# A nanobody against the tail fibers protein

Target, tail fibers protein: MTEQIDNIAIREALKKMFSVGTHSLQFTKKDGTVREMIATRDPALMPFETYEKWLVPNVEKPRKESETSLPVYEIAVEGFRSFGLDSLINVDGLTPAQIVEIYK

Starting nanobody (VHH, numbered sequentially along the chain): QVQLVESGGGLVQAGGSLRLSCAASGSTFIFDIMGWYRQAPGKQRELVAAILDGGPPAYADSVKGRFTISRGNAKNTVYLQMNSLSVEDTAVYYCAAVLFTPGESLLNADAYNYWGQGTQVTVSS

All structures and binding outcomes described here were predicted by computation, and none was measured in an experiment.

## CDR1 and the end of CDR2

Step 1 changed I to E at position 33 in CDR1 and Y to K at position 59 in CDR2. By the model's reckoning, the variant was a weaker binder than the starting design, which remained the incumbent. I33 had rested against target Y51, L55 and F80, while Y59 only grazed target F48. The variant could not be placed reliably. A charge in that hydrophobic patch was a plausible cause, although the substitutions were not tested separately.

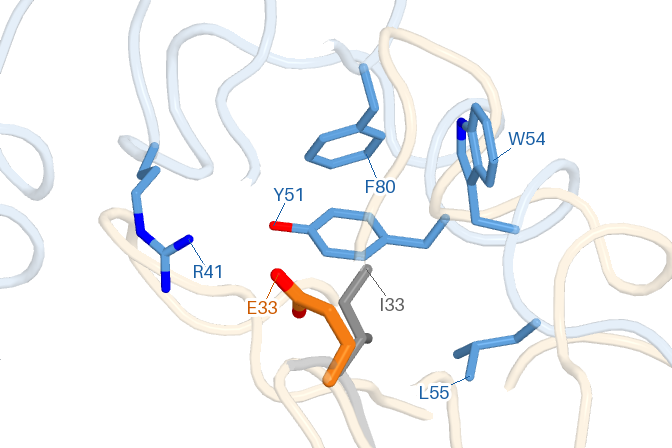
I to E at position 33, overlaid on the earlier pose, with the old side chain gray, the new one orange and target residues including Y51, L55 and F80 blue. These views use one predicted model apiece and draw its polar contacts as dashes; the description keeps to bonds found in a majority of the models.

Step 2 changed D to E at position 32 in CDR1 and A to L at position 58 in CDR2. The predicted effect on binding was detrimental, and both were dropped. D32 had formed a salt bridge with target R11 and touched P71, and A58 had sat against target F48 and Y51. Both side chains grew while keeping their character, but with no dependable pose for the variant, the contacts did not explain the loss.

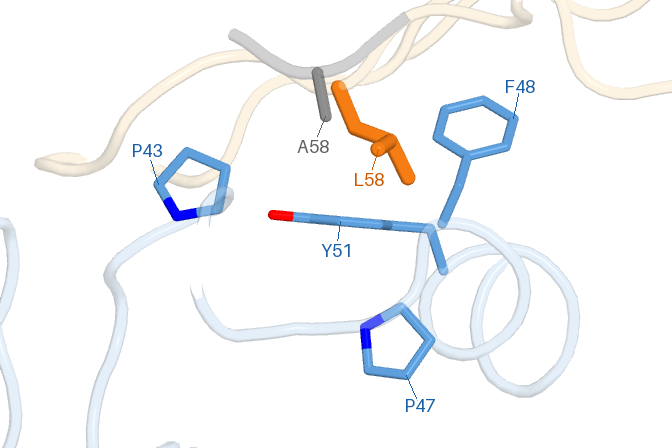
A to L at position 58, overlaid on the earlier pose, with target P43, P47, F48 and Y51.

## CDR3 and CDR1

Step 3 changed L to D at position 107 and N to T at position 113, both in CDR3. The model's guess was that the pair strengthened binding, and the variant became the incumbent. L107 had merely brushed target R81. D107 made a salt bridge with target R35 and a backbone hydrogen bond to R81, despite lying near the like charge of target E74. T113 leaned on target P57, giving up the asparagine's hydrogen bond to the target V56 backbone. The new charge pair may have outweighed that loss.

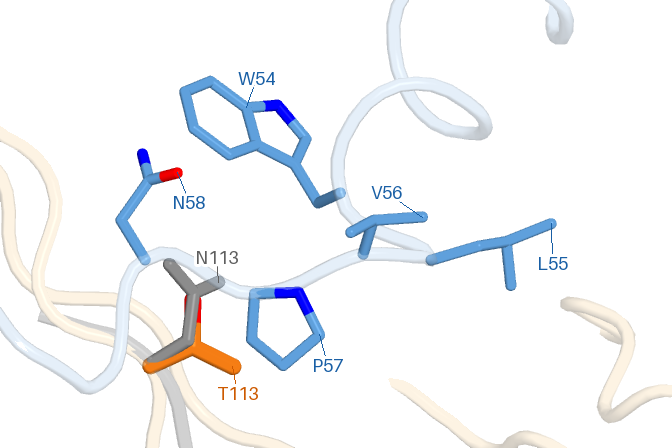
N to T at position 113, with target V56, P57 and N58.

Step 4 changed I to R at position 33 in CDR1 and Y to K at position 112 in CDR3. The model rated this a far weaker binder than the incumbent, and it was discarded. I33 had contacted target Y51 and F80, and Y112 had lain along target K61 and P62. No trustworthy pose emerged. Together with step 1, this suggested that position 33 disfavored either charge, though a lysine beside target K61 could also have hurt.

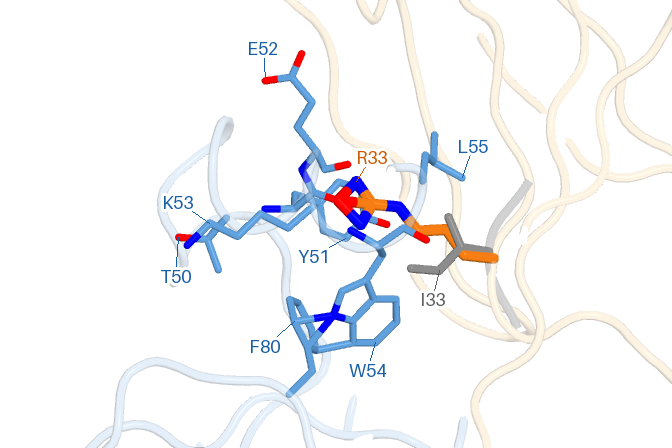
I to R at position 33, with target Y51, W54, L55 and F80.

Step 5 changed D to Q at position 32 in CDR1, along with D to W at position 107 and A to E at position 109 in CDR3. The computed effect was strongly detrimental, so the incumbent stayed. D32 and D107 had paired with target R11 and R35 respectively, and A109 had touched target R81. The new contacts were uncertain, but neither glutamine nor tryptophan can form a salt bridge, which probably contributed.

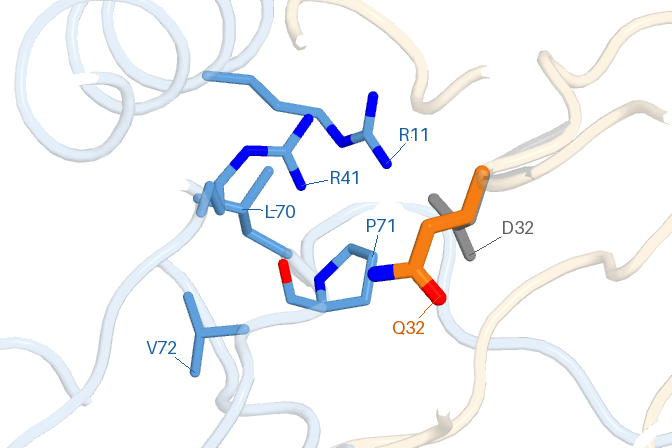
D to Q at position 32, overlaid on the earlier pose, with target R11, R41 and P71.

## CDR2 and the middle of CDR3

Step 6 changed D to E at position 53 in CDR2. The prediction was that this left binding about unchanged, and the aspartate was kept. Both residues formed salt bridges with target R11 and K15 and a backbone hydrogen bond to target R41. The negative charge seemed to matter more than its exact reach, perhaps because its long, flexible partners could adjust.

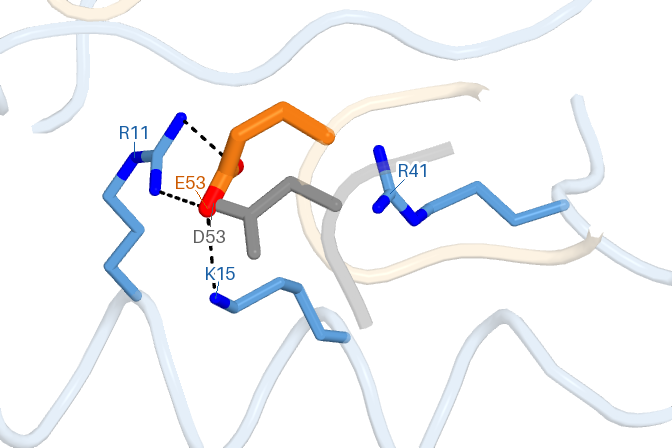
D to E at position 53, with target R11, K15 and R41.

Step 7 changed G to V at position 54 in CDR2, plus T to P at position 101 and S to N at position 105 in CDR3. As modelled, the variant bound far more weakly than the incumbent and was set aside. The old contacts were all faint: G54 with target K15 and R41, T101 with target S82, and S105 with target F27 and K29. They did not explain the drop, and the variant had no settled pose. Removing a glycine or adding a proline may have distorted a loop.

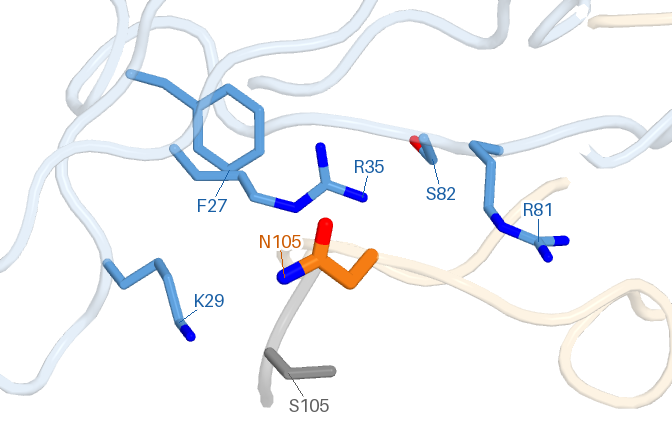
S to N at position 105, overlaid on the earlier pose, with target F27, K29 and R35.

Step 8 changed A to W at position 58 in CDR2 and, in CDR3, L to D at position 106 and T back to N at position 113. The predicted effect was strongly favorable, and all three were carried forward. A58 had touched target F48 and Y51, whereas the broad ring of W58 lay against target P43 and F48. Position 106 left target F27 and F83 for K29 and K30, hydrogen bonding to the K30 backbone in surroundings that suit an acid. N113 traded target P57 for W54 and hydrogen bonded to the backbone of target V56 and N58. Any of these could have driven the gain.

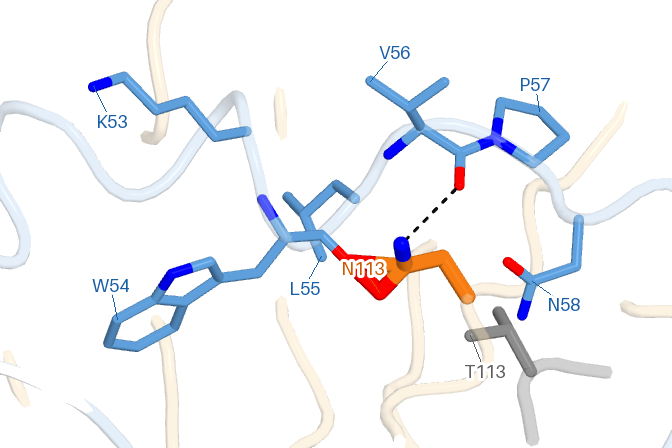
T to N at position 113, with target W54, V56, P57 and N58.

Step 9 changed D to K at position 107, N to R at position 108 and Y to P at position 112, all in CDR3. The set was expected to weaken binding greatly and was not kept. D107 had engaged target F27, R35 and S82, N108 had skimmed target R81 and S82, and Y112 had covered target E60 and P62. The model could not place the variant with confidence. Positive charges near the target's arginines were a likely liability, as was exchanging an aromatic ring for proline.

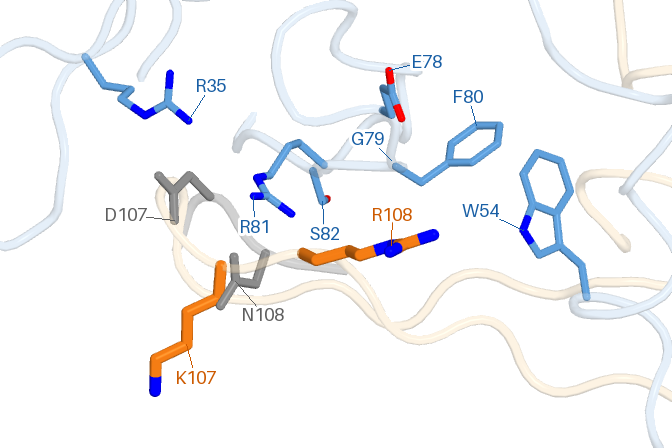
D to K at position 107 and N to R at position 108, overlaid on the earlier pose, with target R35, R81 and S82.

Step 10 changed I to T at position 30 in CDR1 and G to S at position 55 in CDR2. By the model's reckoning, this was a stronger binder, and it replaced the incumbent. Position 30 lost a backbone hydrogen bond to target E65 and kept no stable contact. G55 had hardly reached target S19, but S55 hydrogen bonded to the backbone of target R41 and touched P43. The small hydroxyl offered a plausible explanation, although the threonine may also have contributed.

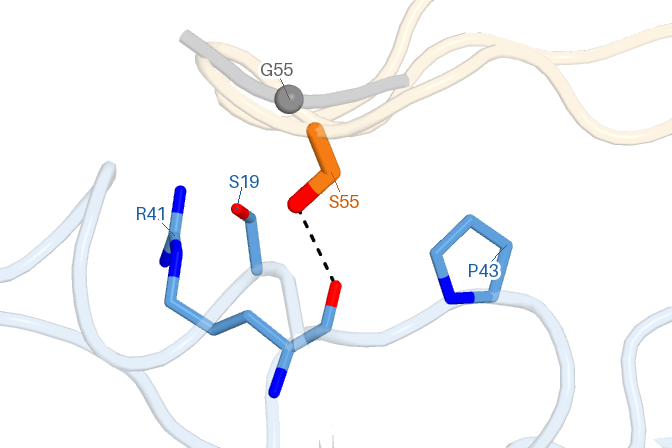
G to S at position 55, with target S19, R41 and P43.

## Along CDR3

Step 11 changed A to G at position 111. The computed effect was favorable, and the glycine joined the incumbent. A111 had only grazed target N58, whereas G111 formed a backbone-to-backbone hydrogen bond with target V56. Framework Y37 also moved from target L55 to a hydrogen bond with target Y51. Losing the methyl group probably let the loop bend or approach more closely.

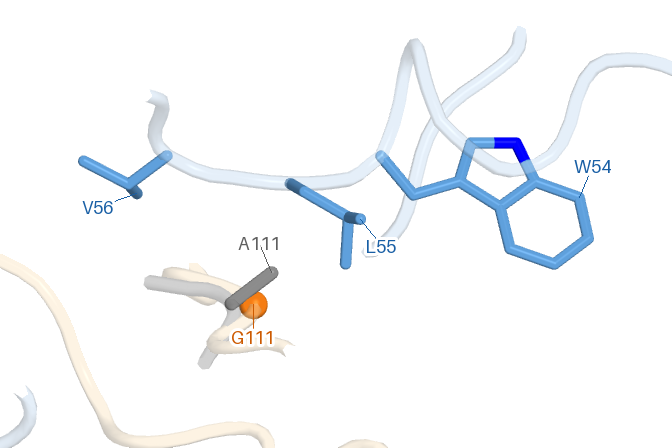
A to G at position 111, with target W54, L55 and V56.

Step 12 changed T to L at position 101. The model's guess was that this weakened binding, so the threonine stayed. T101 had made only glancing contact with target K64, and L101 gained a backbone hydrogen bond to target S82. However, binder D106 lost its hold on target K30, and binder V98 left target Y51. The local gain apparently came at a greater cost elsewhere in the loop.

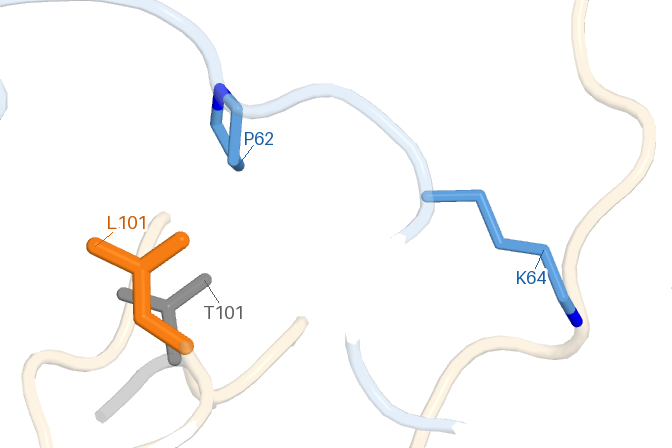
T to L at position 101, with target P62 and K64.

Step 13 changed F to Y at position 100 and Y to D at position 114. The variant was predicted to be a far weaker binder than the incumbent and was dropped. F100 had nestled among target W54, P71 and F80, and Y114 had rested on target K61. No reliable pose remained. A hydroxyl may have fitted poorly in that nonpolar pocket, or the ring at position 114 may have been missed.

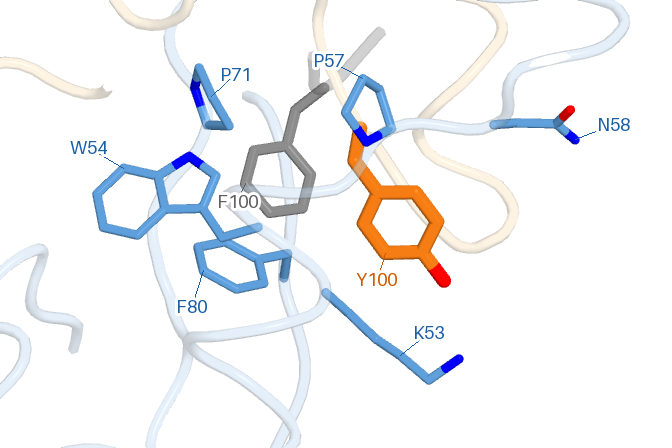
F to Y at position 100, with target W54, P71 and F80.

Step 14 changed D back to L at position 106. The modelled effect was strongly detrimental, and the aspartate was retained. D106 had lain against target K29 and K30 and bonded to the K30 backbone, while the leucine settled on target R35 and R81. The pose shifted, and binder F100 lost target W54. This lone reversal showed that the prediction depended on D106, presumably as a polar anchor for the loop.

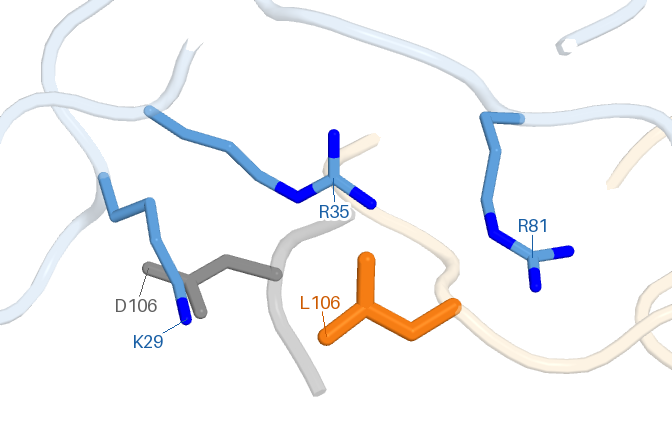
D to L at position 106, with the old binder overlaid on the new pose beside target K29, R35 and R81.

## The CDR2 turn and the aromatic patch

Step 15 changed S to I at position 55 in CDR2. This was expected to weaken binding sharply, and the incumbent stood. Isoleucine lacks a hydroxyl to bond with the target R41 backbone as the serine had, and the variant found no convincing pose. Since glycine had been tolerated here, the branched bulk probably mattered beyond the missing bond.

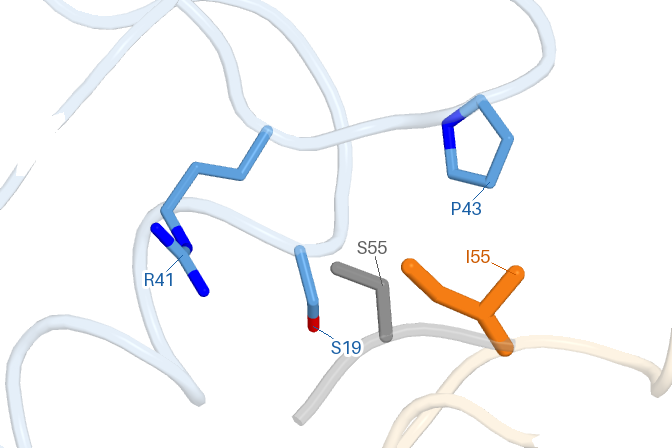
S to I at position 55, with target S19, R41 and P43.

Step 16 changed I to V at position 33 in CDR1, with F to M at position 100 and G to A at position 111 in CDR3. The model judged the variant a far weaker binder than the incumbent, and it was discarded. V33 kept target F48, and M100 kept target P71 and F80, but both positions lost target W54. A111 touched target F80 instead of bonding to V56. Step 11 had already favored glycine there, and thinner packing on the target's tryptophan may have added to the cost.

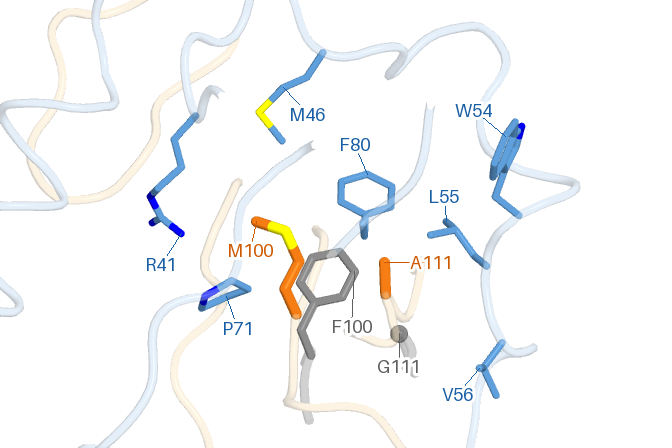
F to M at position 100 and G to A at position 111, with target W54, V56, P71 and F80.

Step 17 changed L to I at position 52 and G to D at position 54 in CDR2, and N to L at position 108 in CDR3. The predicted effect was strongly detrimental, and none was kept. L52 had pressed against target R41 and M46, which I52 scarcely reached. D54 found no steady partner, though the glycine had been near target K15. L108 leaned on target R81 and lost the backbone hydrogen bond to S82. The pose shifted, and a new salt bridge between binder D53 and target R41 evidently did not compensate.

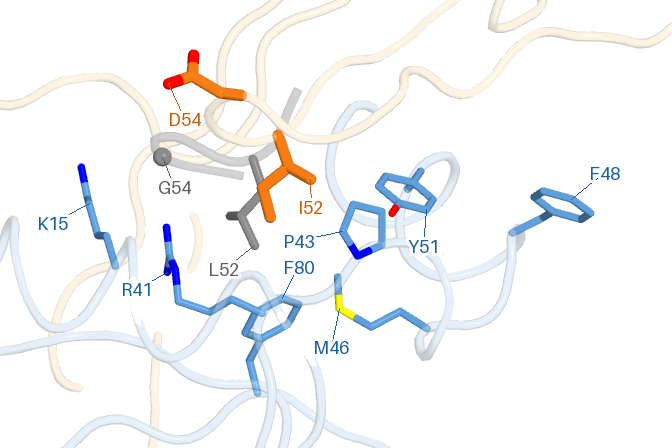
L to I at position 52 and G to D at position 54, with target K15, R41, P43 and M46.

## The interface as a whole

The best design was the incumbent from step 11, confidently modelled and predicted to bind far better than the start. It carried I to T at position 30, G to S at 55, A to W at 58, L to D at both 106 and 107, and A to G at 111.

Final nanobody: QVQLVESGGGLVQAGGSLRLSCAASGSTFTFDIMGWYRQAPGKQRELVAAILDGSPPWYADSVKGRFTISRGNAKNTVYLQMNSLSVEDTAVYYCAAVLFTPGESDDNADGYNYWGQGTQVTVSS

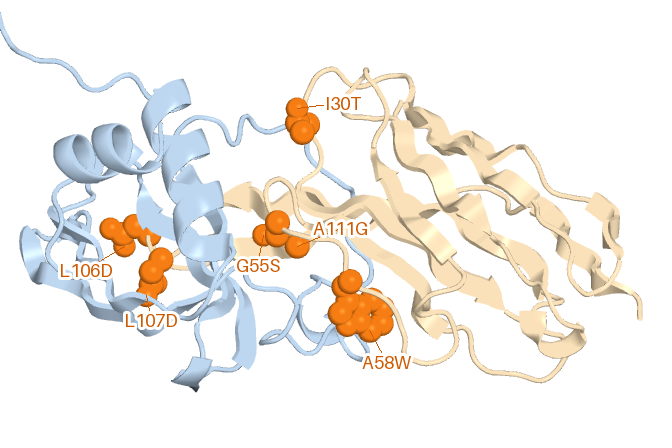
The whole final complex, with the target pale blue, the binder pale orange and side chains that differ from the start as orange spheres.

The predictions favored a hydrophobic center: binder I33 against target F48 and W54, binder F100 among target W54, P71 and F80, binder W58 over target P43 and F48, and binder L52 on target R41 and M46. Around it they favored acids facing basic residues, with binder D32, D53, D106 and D107 meeting target R11, K15, the K29 and K30 pair, and R35 respectively. Glutamate served about equally at position 53. Where the loops met the target's backbone, they favored small residues, serine at 55 and glycine at 111.

Single substitutions argued against leucine at 101 or 106, isoleucine at 55 and alanine at 111. With less certainty, because these changes came in combinations, the predictions also disfavored charging position 33, removing the acids at 32 and 107, replacing G54, F100 or Y112, and adding prolines or positive charges to CDR3.